Designing a minibinder against NusB

The target is the transcription antitermination factor NusB from Bacillota.

Target sequence: MEISRNKQHDYAFQVIYSFLILETCKVTIDFQKIIELIYDEPYDEIDVFSKELLIDSLKYQNIIINFVEKYLKNWRFNRLNYCSQAILILSLAEYYYMKDVDKAVIINIAVKLAKKYAGENDYRFINGVLDNCLKENGRIE

Starting binder sequence: MKKKYTKEDVEEFIEEFINSGYPVTADGLADYLIENGLDVDEYVDDKQLAEFVADVAKLFFKEYFEN

Co-folded model of the target and the binder:
């Protein structure tokens, strides 16, 4: 039985969170293995939604970061807390590259993750950034 | 000769983090891991270290954030 969409987002958050920490420390990363450990499943048995979301997050990470920085009012993306970084990367990957759900759904998901893993100032910040950078009919390019 | 970690090593690391004075939050764990958990000499290679970080994160989130 496939895990719930909420669990899929939660696990994807944990993967990106771990990846960003490891990337900061310049540790060699086997992304597929990190996914297997977090999901507690062989990669081939992990659901398609999770795999697509995570692959897009990794593949477009730098494009996403450069895009979001335009909305951070002279702050660099790497100055954000790791929870905020992970949530923003996942949110934009899902919105702009998977294109299955609208802006309001993306923001609800991001705010739920932020309320769970971060703090009041962080979820308000994430809400504000996403409200500005998730453009109807827009492209991230 | 690659050193492997155990589940007990992950559990002990989390307990040390909880008692460390760092905030018991996802962001506190990230800071703690960067400053204290990535001692390359203890885990021999990057692969084992990366796996350790993922296991620590997974167990911490399960124990402290599971609904």
């Amino acid at each position: 039985m496939e895990i719930s969409r909420n669990k899929q987002h939660d696990y994807a958050f944990q993967v990106i969170y771990s990846f960003l920490i490891l990337e900061t420390c310049k540790v060699t990363i086997d992304f597929q293995k990190i996914i297997e450990l977090i999901y507690d499943e062989p990669y081939d048995e992990i659901d398609v939604f999770s795999k697509e979301l995570l692959i897009d997050s990794l593949k477009y990470q730098n494009i996403i970061i450069n895009f979001v920085e335009k909305y951070l009012k002279n702050w660099r993306f790497n100055r954000l807390n790791y929870c905020s970084q992970a949530i923003l990367i996942l949110s934009l990957a899902e919105y702009y590259y998977m294109k299955d759900v609208d802006k309001a759904v993306i923001i609800n998901i991001a705010v739920k993750l932020a309320k769970k893993y971060a703090g009041e100032n962080d979820y308000r910040f994430i809400n504000g950034v996403l409200d500005n950078c998730l453009k109807e009919n827009g492209r991230i390019e | 000769m690659k050193k492997k970690y155990t589940k007990e090593d992950v559990e002990e690391f989390i307990e040390e983090f909880i008692n460390s004075g760092y905030p018991v939050t996802a962001d506190g764990l990230a800071d703690y891991l960067i400053e204290n958990g990535l001692d390359v000499d203890e885990y021999v290679d990057d692969k084992q270290l990366a796996e350790f970080v993922a296991d620590v994160a997974k167990l911490f989130f399960k124990e402290y954030f599971e609904n």

Every structure and outcome described here is a computed prediction rather than a measurement.

Round 1 makes the edit F65V in the binder's third helix, where F65 rests against target K116 and Y117 and forms a backbone hydrogen bond to K116. If F65V is introduced, binding is predicted to improve. Valine keeps both neighbors without the hydrogen bond, so a compact nonpolar side chain may fit better. This variant becomes the working design, the basis for further edits until something outranks it.

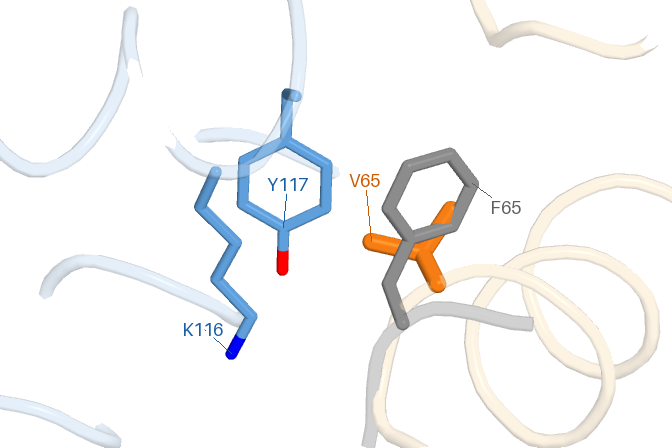
F65V beside target K116 and Y117, with the old side chain gray, the new one orange and target residues blue. Only one of the repeated predictions is pictured each time, with dashes for its possible hydrogen bonds; some don't hold up in repeat predictions, and the text doesn't count them.

Round 2 pairs K7Q, away from the interface in the first helix, with E51L, where glutamate touches target K33 and L37. For this variant, predicted affinity rises. L51 keeps both contacts, and binder D55 now also meets target L37. Leucine probably suits that nonpolar surface, though neither edit is tested alone. Both are carried forward.

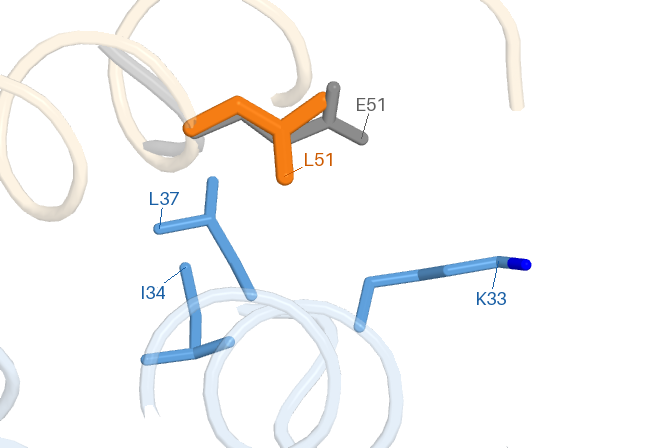
E51L with target K33, I34 and L37.

Round 3 combines I34V and A54E. Binder I34, in the second helix, touches target C25 and Y82, while A54 faces target I34 and L37. As far as binding goes, the pair is predicted to be detrimental. V34 adds target T24, and E54 hydrogen-bonds to target S18, but binder A57 loses target Y17. Placing a charge among nonpolar residues may cost more than the new bond returns.

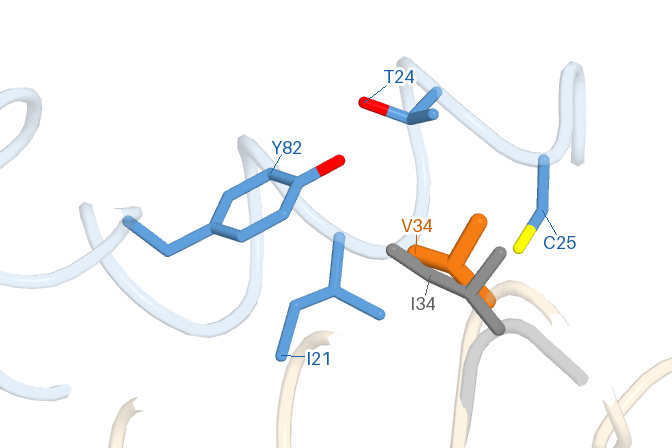
I34V among target I21, T24, C25 and Y82.

Round 4 tries D46E in the third helix, where aspartate touches target V27 and hydrogen-bonds to T28. After D46E, the binder is expected to hold on about as tightly as the working design. Glutamate loses V27 but keeps the bonds to T28, which may matter more. Like any edit without a gain, it is dropped.

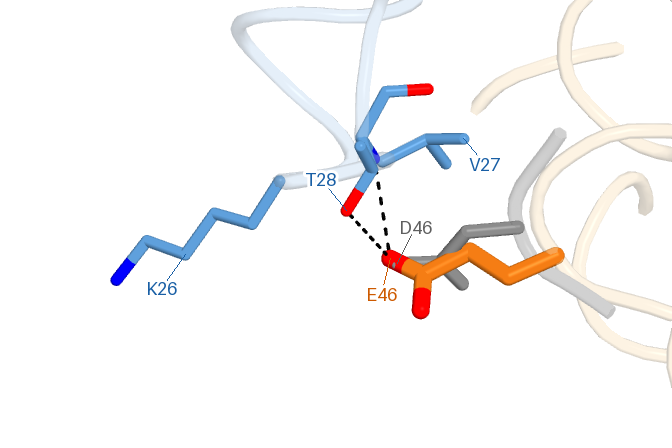
D46E beside target K26, V27 and T28.

Round 5 brings D27S, A30N and L51M. Binder D27 hydrogen-bonds to target N81 and C83, A30 nestles among target Y17, I21 and Y82, and L51 touches target K33 and L37. The predicted binding call is a large loss. The binder cannot be placed reliably, so no contacts explain it. Crowding at position 30 is only one possibility.

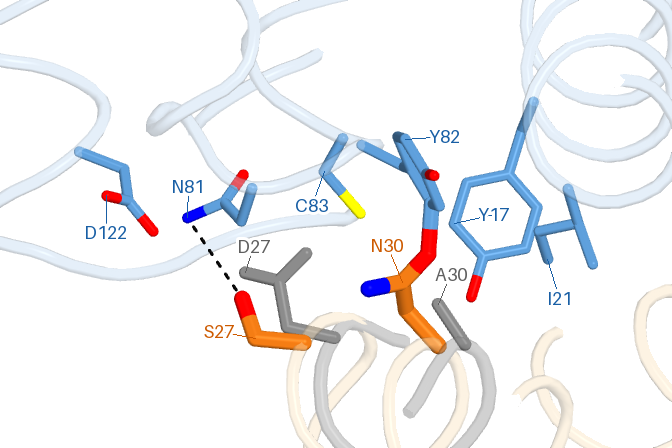
A30N and D27S with target Y17, I21, N81, Y82 and C83.

Round 6 tries A26I, L38F and D46E. The backbone of A26 hydrogen-bonds to target Y17, L38 touches target C25, and D46 bonds to target T28. Modelled binding under these edits is severely impaired. I26 reaches target C83 and Y117, and F38 adds target L22 and V27, yet binder D27 loses C83 and F61 loses target F13. The added bulk may displace existing contacts.

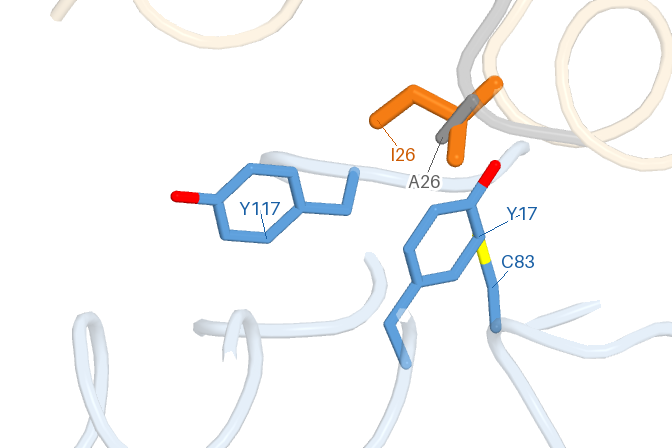
A26I with target Y17, C83 and Y117.

Round 7 pairs D27I with V65I. D27 bonds to target N81 and C83 near the like-charged D122, and V65 lies against target K116 and Y117. If both edits are introduced, predicted binding stays about the same. I27 touches target N81, C83 and A118, while I65 keeps valine's partners. Nonpolar contact and relief from repulsion may offset the lost hydrogen bonds.

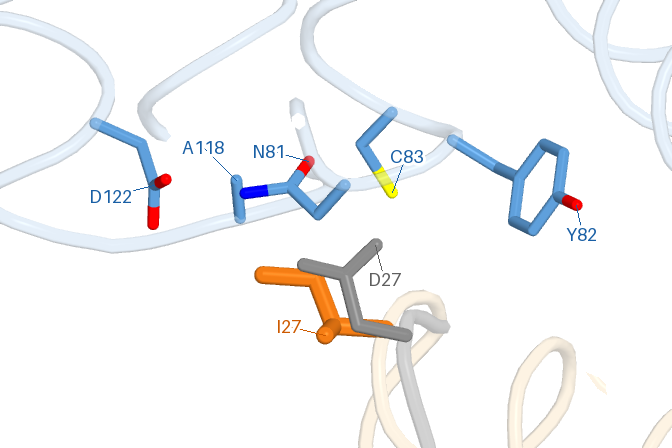
D27I near target N81, C83, A118 and D122.

Round 8 combines A26V, D27N and V65E, at positions that meet target Y17, N81 and C83, and K116 and Y117, respectively. For this variant, computed affinity falls. V26 adds target C83 and Y117, N27 loses the bond to N81, and E65 forms a salt bridge with K116 but leaves Y117. The charge pair may be a poor trade for contact with the aromatic ring, though any of the edits could contribute.

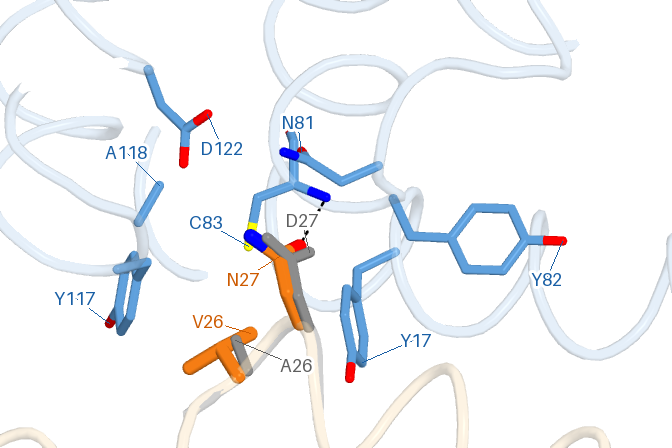
D27N and A26V with target Y17, N81, C83 and Y117.

Round 9 makes A30S, D55L and V65M. A30 sits among target Y17, I21 and Y82, D55 meets target L37, and V65 spans target K116 and Y117. For binding, the set is predicted to be detrimental. S30 and L55 keep their partners, but M65 loses K116, and binder D27 and I34 lose target C83 and C25, respectively. Serine may nudge the second helix, although its effect is not isolated.

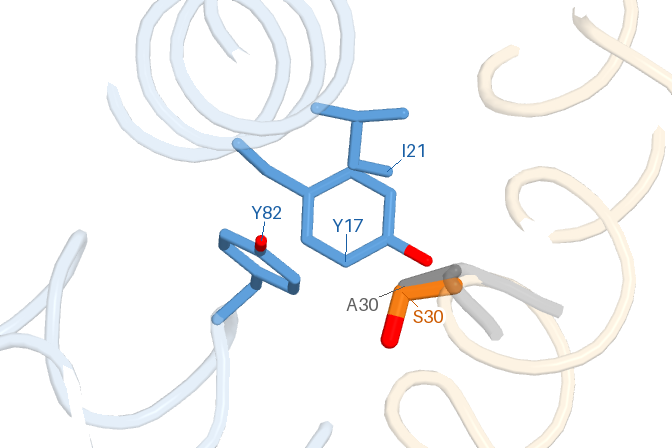
A30S among target Y17, I21 and Y82.

Round 10 tries L33F, A57V and K58E. L33 touches target I21, A57 touches target Y17, and K58 lies along target L37 and I38, hydrogen-bonding to the L37 backbone. After these edits, the binder is expected to hold on far more loosely. F33 and V57 keep their partners, while E58 retains only I38. Glutamate cannot donate lysine's hydrogen bond and may repel the nearby target D40, though the larger side chains could also hurt.

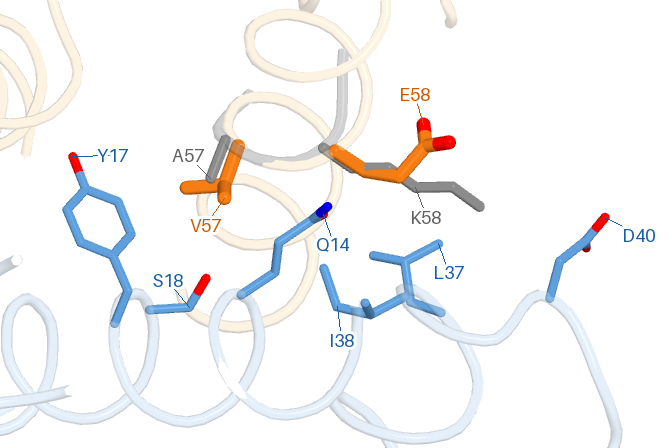
K58E and A57V with target Y17, L37, I38 and D40.

Round 11 pairs I34V with L38F. Both original binder residues touch target C25, and I34 also meets target Y82. The predicted binding call is no change. V34 adds target T24 while F38 has no lasting contact, perhaps an even trade. This suggests that the losses in rounds 3 and 6 owe more to A54E and A26I.

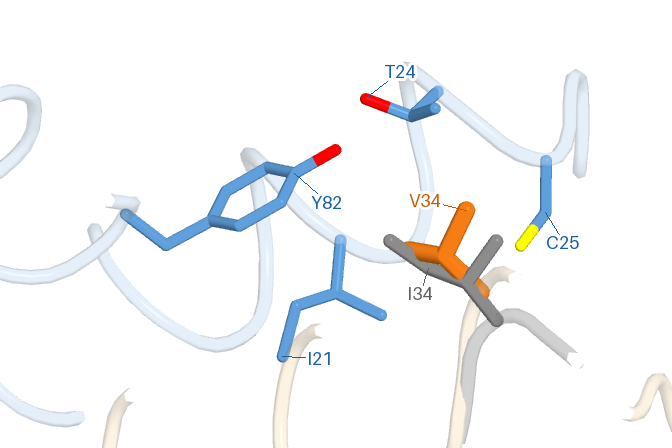
I34V beside target I21, T24, C25 and Y82.

Round 12 introduces A26P, G37I and D41Q along the second helix. Of the old residues, only A26 steadily engages the target, through its backbone bond to Y17. Modelled binding under these edits is improved. P26 keeps that bond and adds target C83 and Y117, I37 takes over target C25 from binder L38, and Q41 stays off the interface. The new nonpolar contacts plausibly help, but the credit cannot be divided. All three edits join the working design.

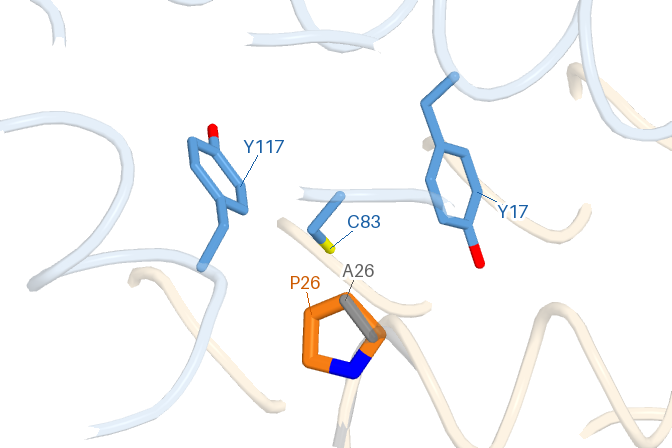
A26P with target Y17, C83 and Y117.

Round 13 combines L49K, A50D and E66S. L49 touches target V27, A50 touches target L22, and the loop residue E66 lies near the like-charged target D10. If these edits are introduced, binding is predicted to weaken. K49 only grazes the target, S66 has no stable contact, and D50 reaches target I29 and I34 and bonds to the target D30 backbone. Charges probably suit this nonpolar patch poorly.

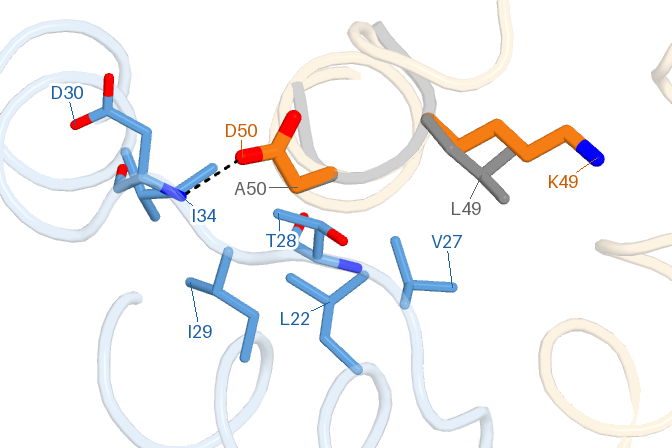
A50D and L49K with target L22, V27, I29, D30 and I34.

Round 14 makes the single edit I37E, where the binder's isoleucine touches target C25. For this variant, predicted affinity falls. Glutamate still reaches C25, and binder E66 gains contacts with target Q14 and K116. The likely problem is chemical: a carboxylate is a poorer partner than a hydrocarbon for the largely nonpolar cysteine.

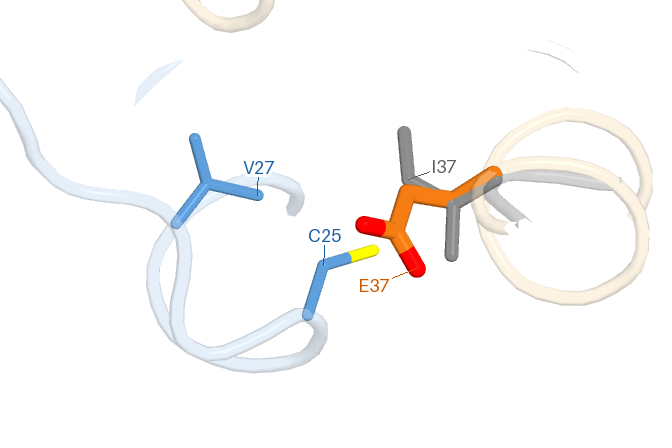
I37E beside target C25 and V27.

Round 15 tries P26M, A50H and V53Y. P26 engages target Y17, C83 and Y117, while A50 and V53 flank target L22. As far as binding goes, the combination is predicted to be detrimental. M26 loses Y117, H50 extends to target I29, D30 and I34, and Y53 adds target I21. These larger side chains may keep the helices from seating closely.

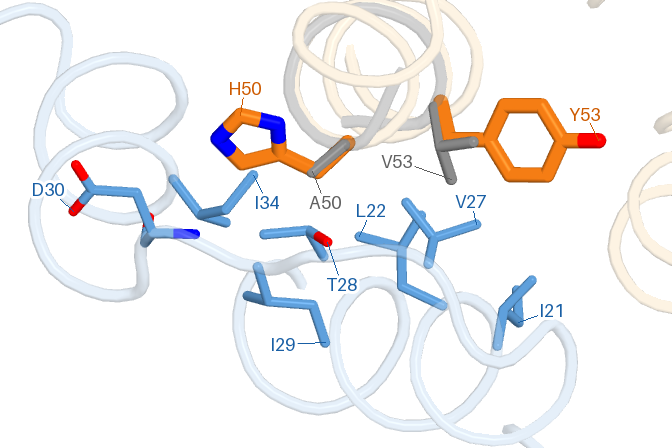
A50H and V53Y with target I21, L22, I29, D30 and I34.

Round 16 pairs D27Q with D31N. D27 now touches target N81 and bonds to the backbone of target Y82 and C83, while D31 just brushes Y82. After these edits, the binder is expected to hold on about as tightly as before. Q27 keeps N81 and the Y82 bond but loses C83, and N31 makes no lasting contact. Less repulsion from target D122 may compensate.

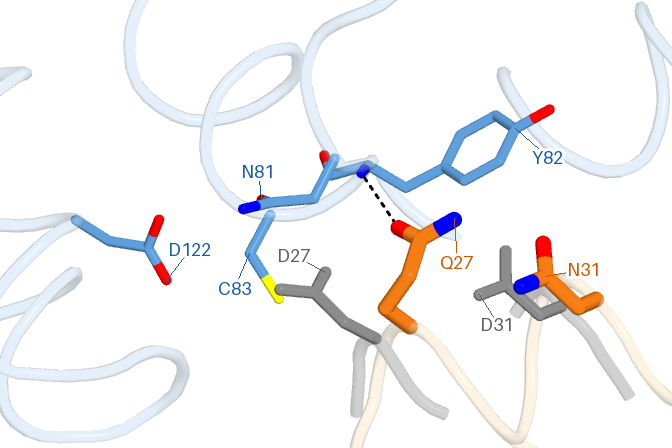
D27Q and D31N near target N81, Y82, C83 and D122.

Round 17 combines P26I and L33E, replacing the proline beside target Y17, C83 and Y117 and the leucine against target I21. The predicted binding call is a large loss. E33 scarcely reaches I21, and I26 leaves C83. As in round 6, binder D27 and F61 lose target C83 and F13, which hints that isoleucine at 26 disturbs the fit. Losing leucine's nonpolar contact may add to the cost.

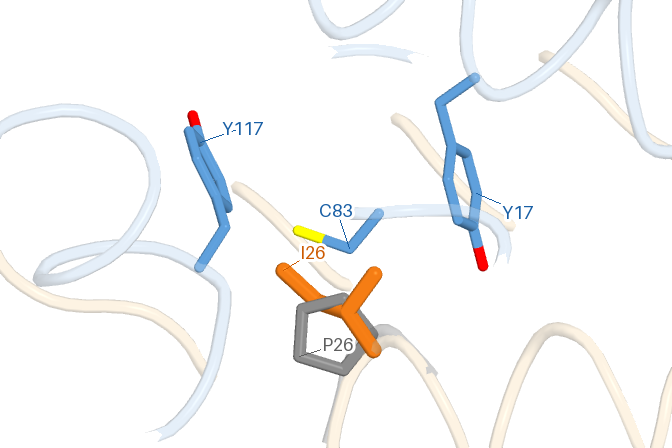
P26I with target Y17, C83 and Y117.

Round 18 tries A50G, removing the methyl group that touches target L22. Modelled binding under A50G is preserved. Glycine only skims target L22, V27 and I34, while binder L51 gains contact with target I34. The methyl group appears dispensable, and the working design keeps alanine.

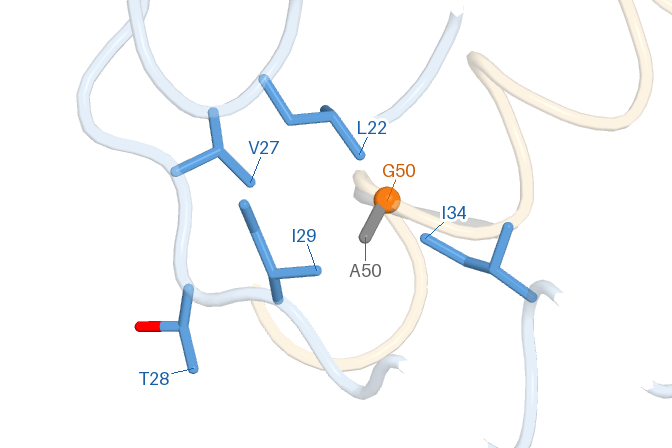
A50G near target L22, V27 and I34.

The best design overall comes from round 12 and carries K7Q, A26P, G37I, D41Q, E51L and F65V. It is predicted to bind far better than the starting binder, with a confidently modelled interface.

Final sequence: MKKKYTQEDVEEFIEEFINSGYPVTPDGLADYLIENILDVQEYVDDKQLALFVADVAKLFFKEYVEN

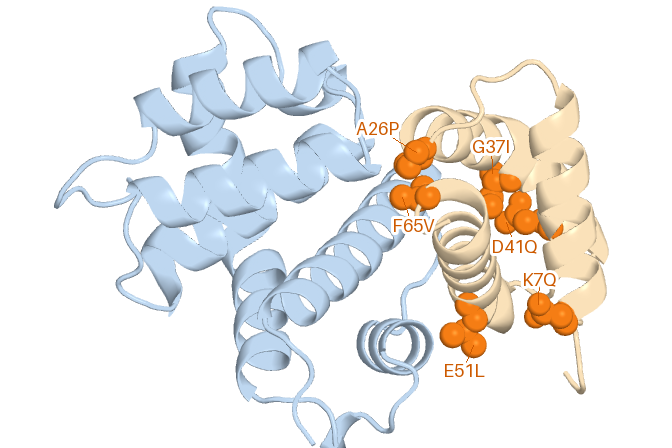
The final complex, with the target pale blue, the binder pale orange and side chains that differ from the start as orange spheres.

The predictions favor a closely fitting, mostly nonpolar face on the binder's second and third helices. On the second, that means proline at 26 by target C83 and Y117, alanine at 30 against target Y17, and aliphatic side chains at 33, 34 and 37 over target I21, C25 and Y82. On the third, they favor leucine at 49 and 51, small residues at 50, 54 and 57, and valine at 53, covering target Y17, L22, V27, I34 and L37. Valine or isoleucine suits position 65, beside target K116 and Y117. Binder K58 supplies a hydrogen bond to the target L37 backbone, and F61, never edited, lies against the target's aromatic F13, Y17 and Y117. Binder position 27 tolerates some variety, and 46 accepts either acid.

The predictions disfavor glutamate at binder position 37. On the less certain evidence of combined edits, they also disfavor acids at 33, 50, 54, 58 and 65, lysine at 49, polar replacements at 30, and bulky side chains at 26, 50 and 53, even where these bring new contacts.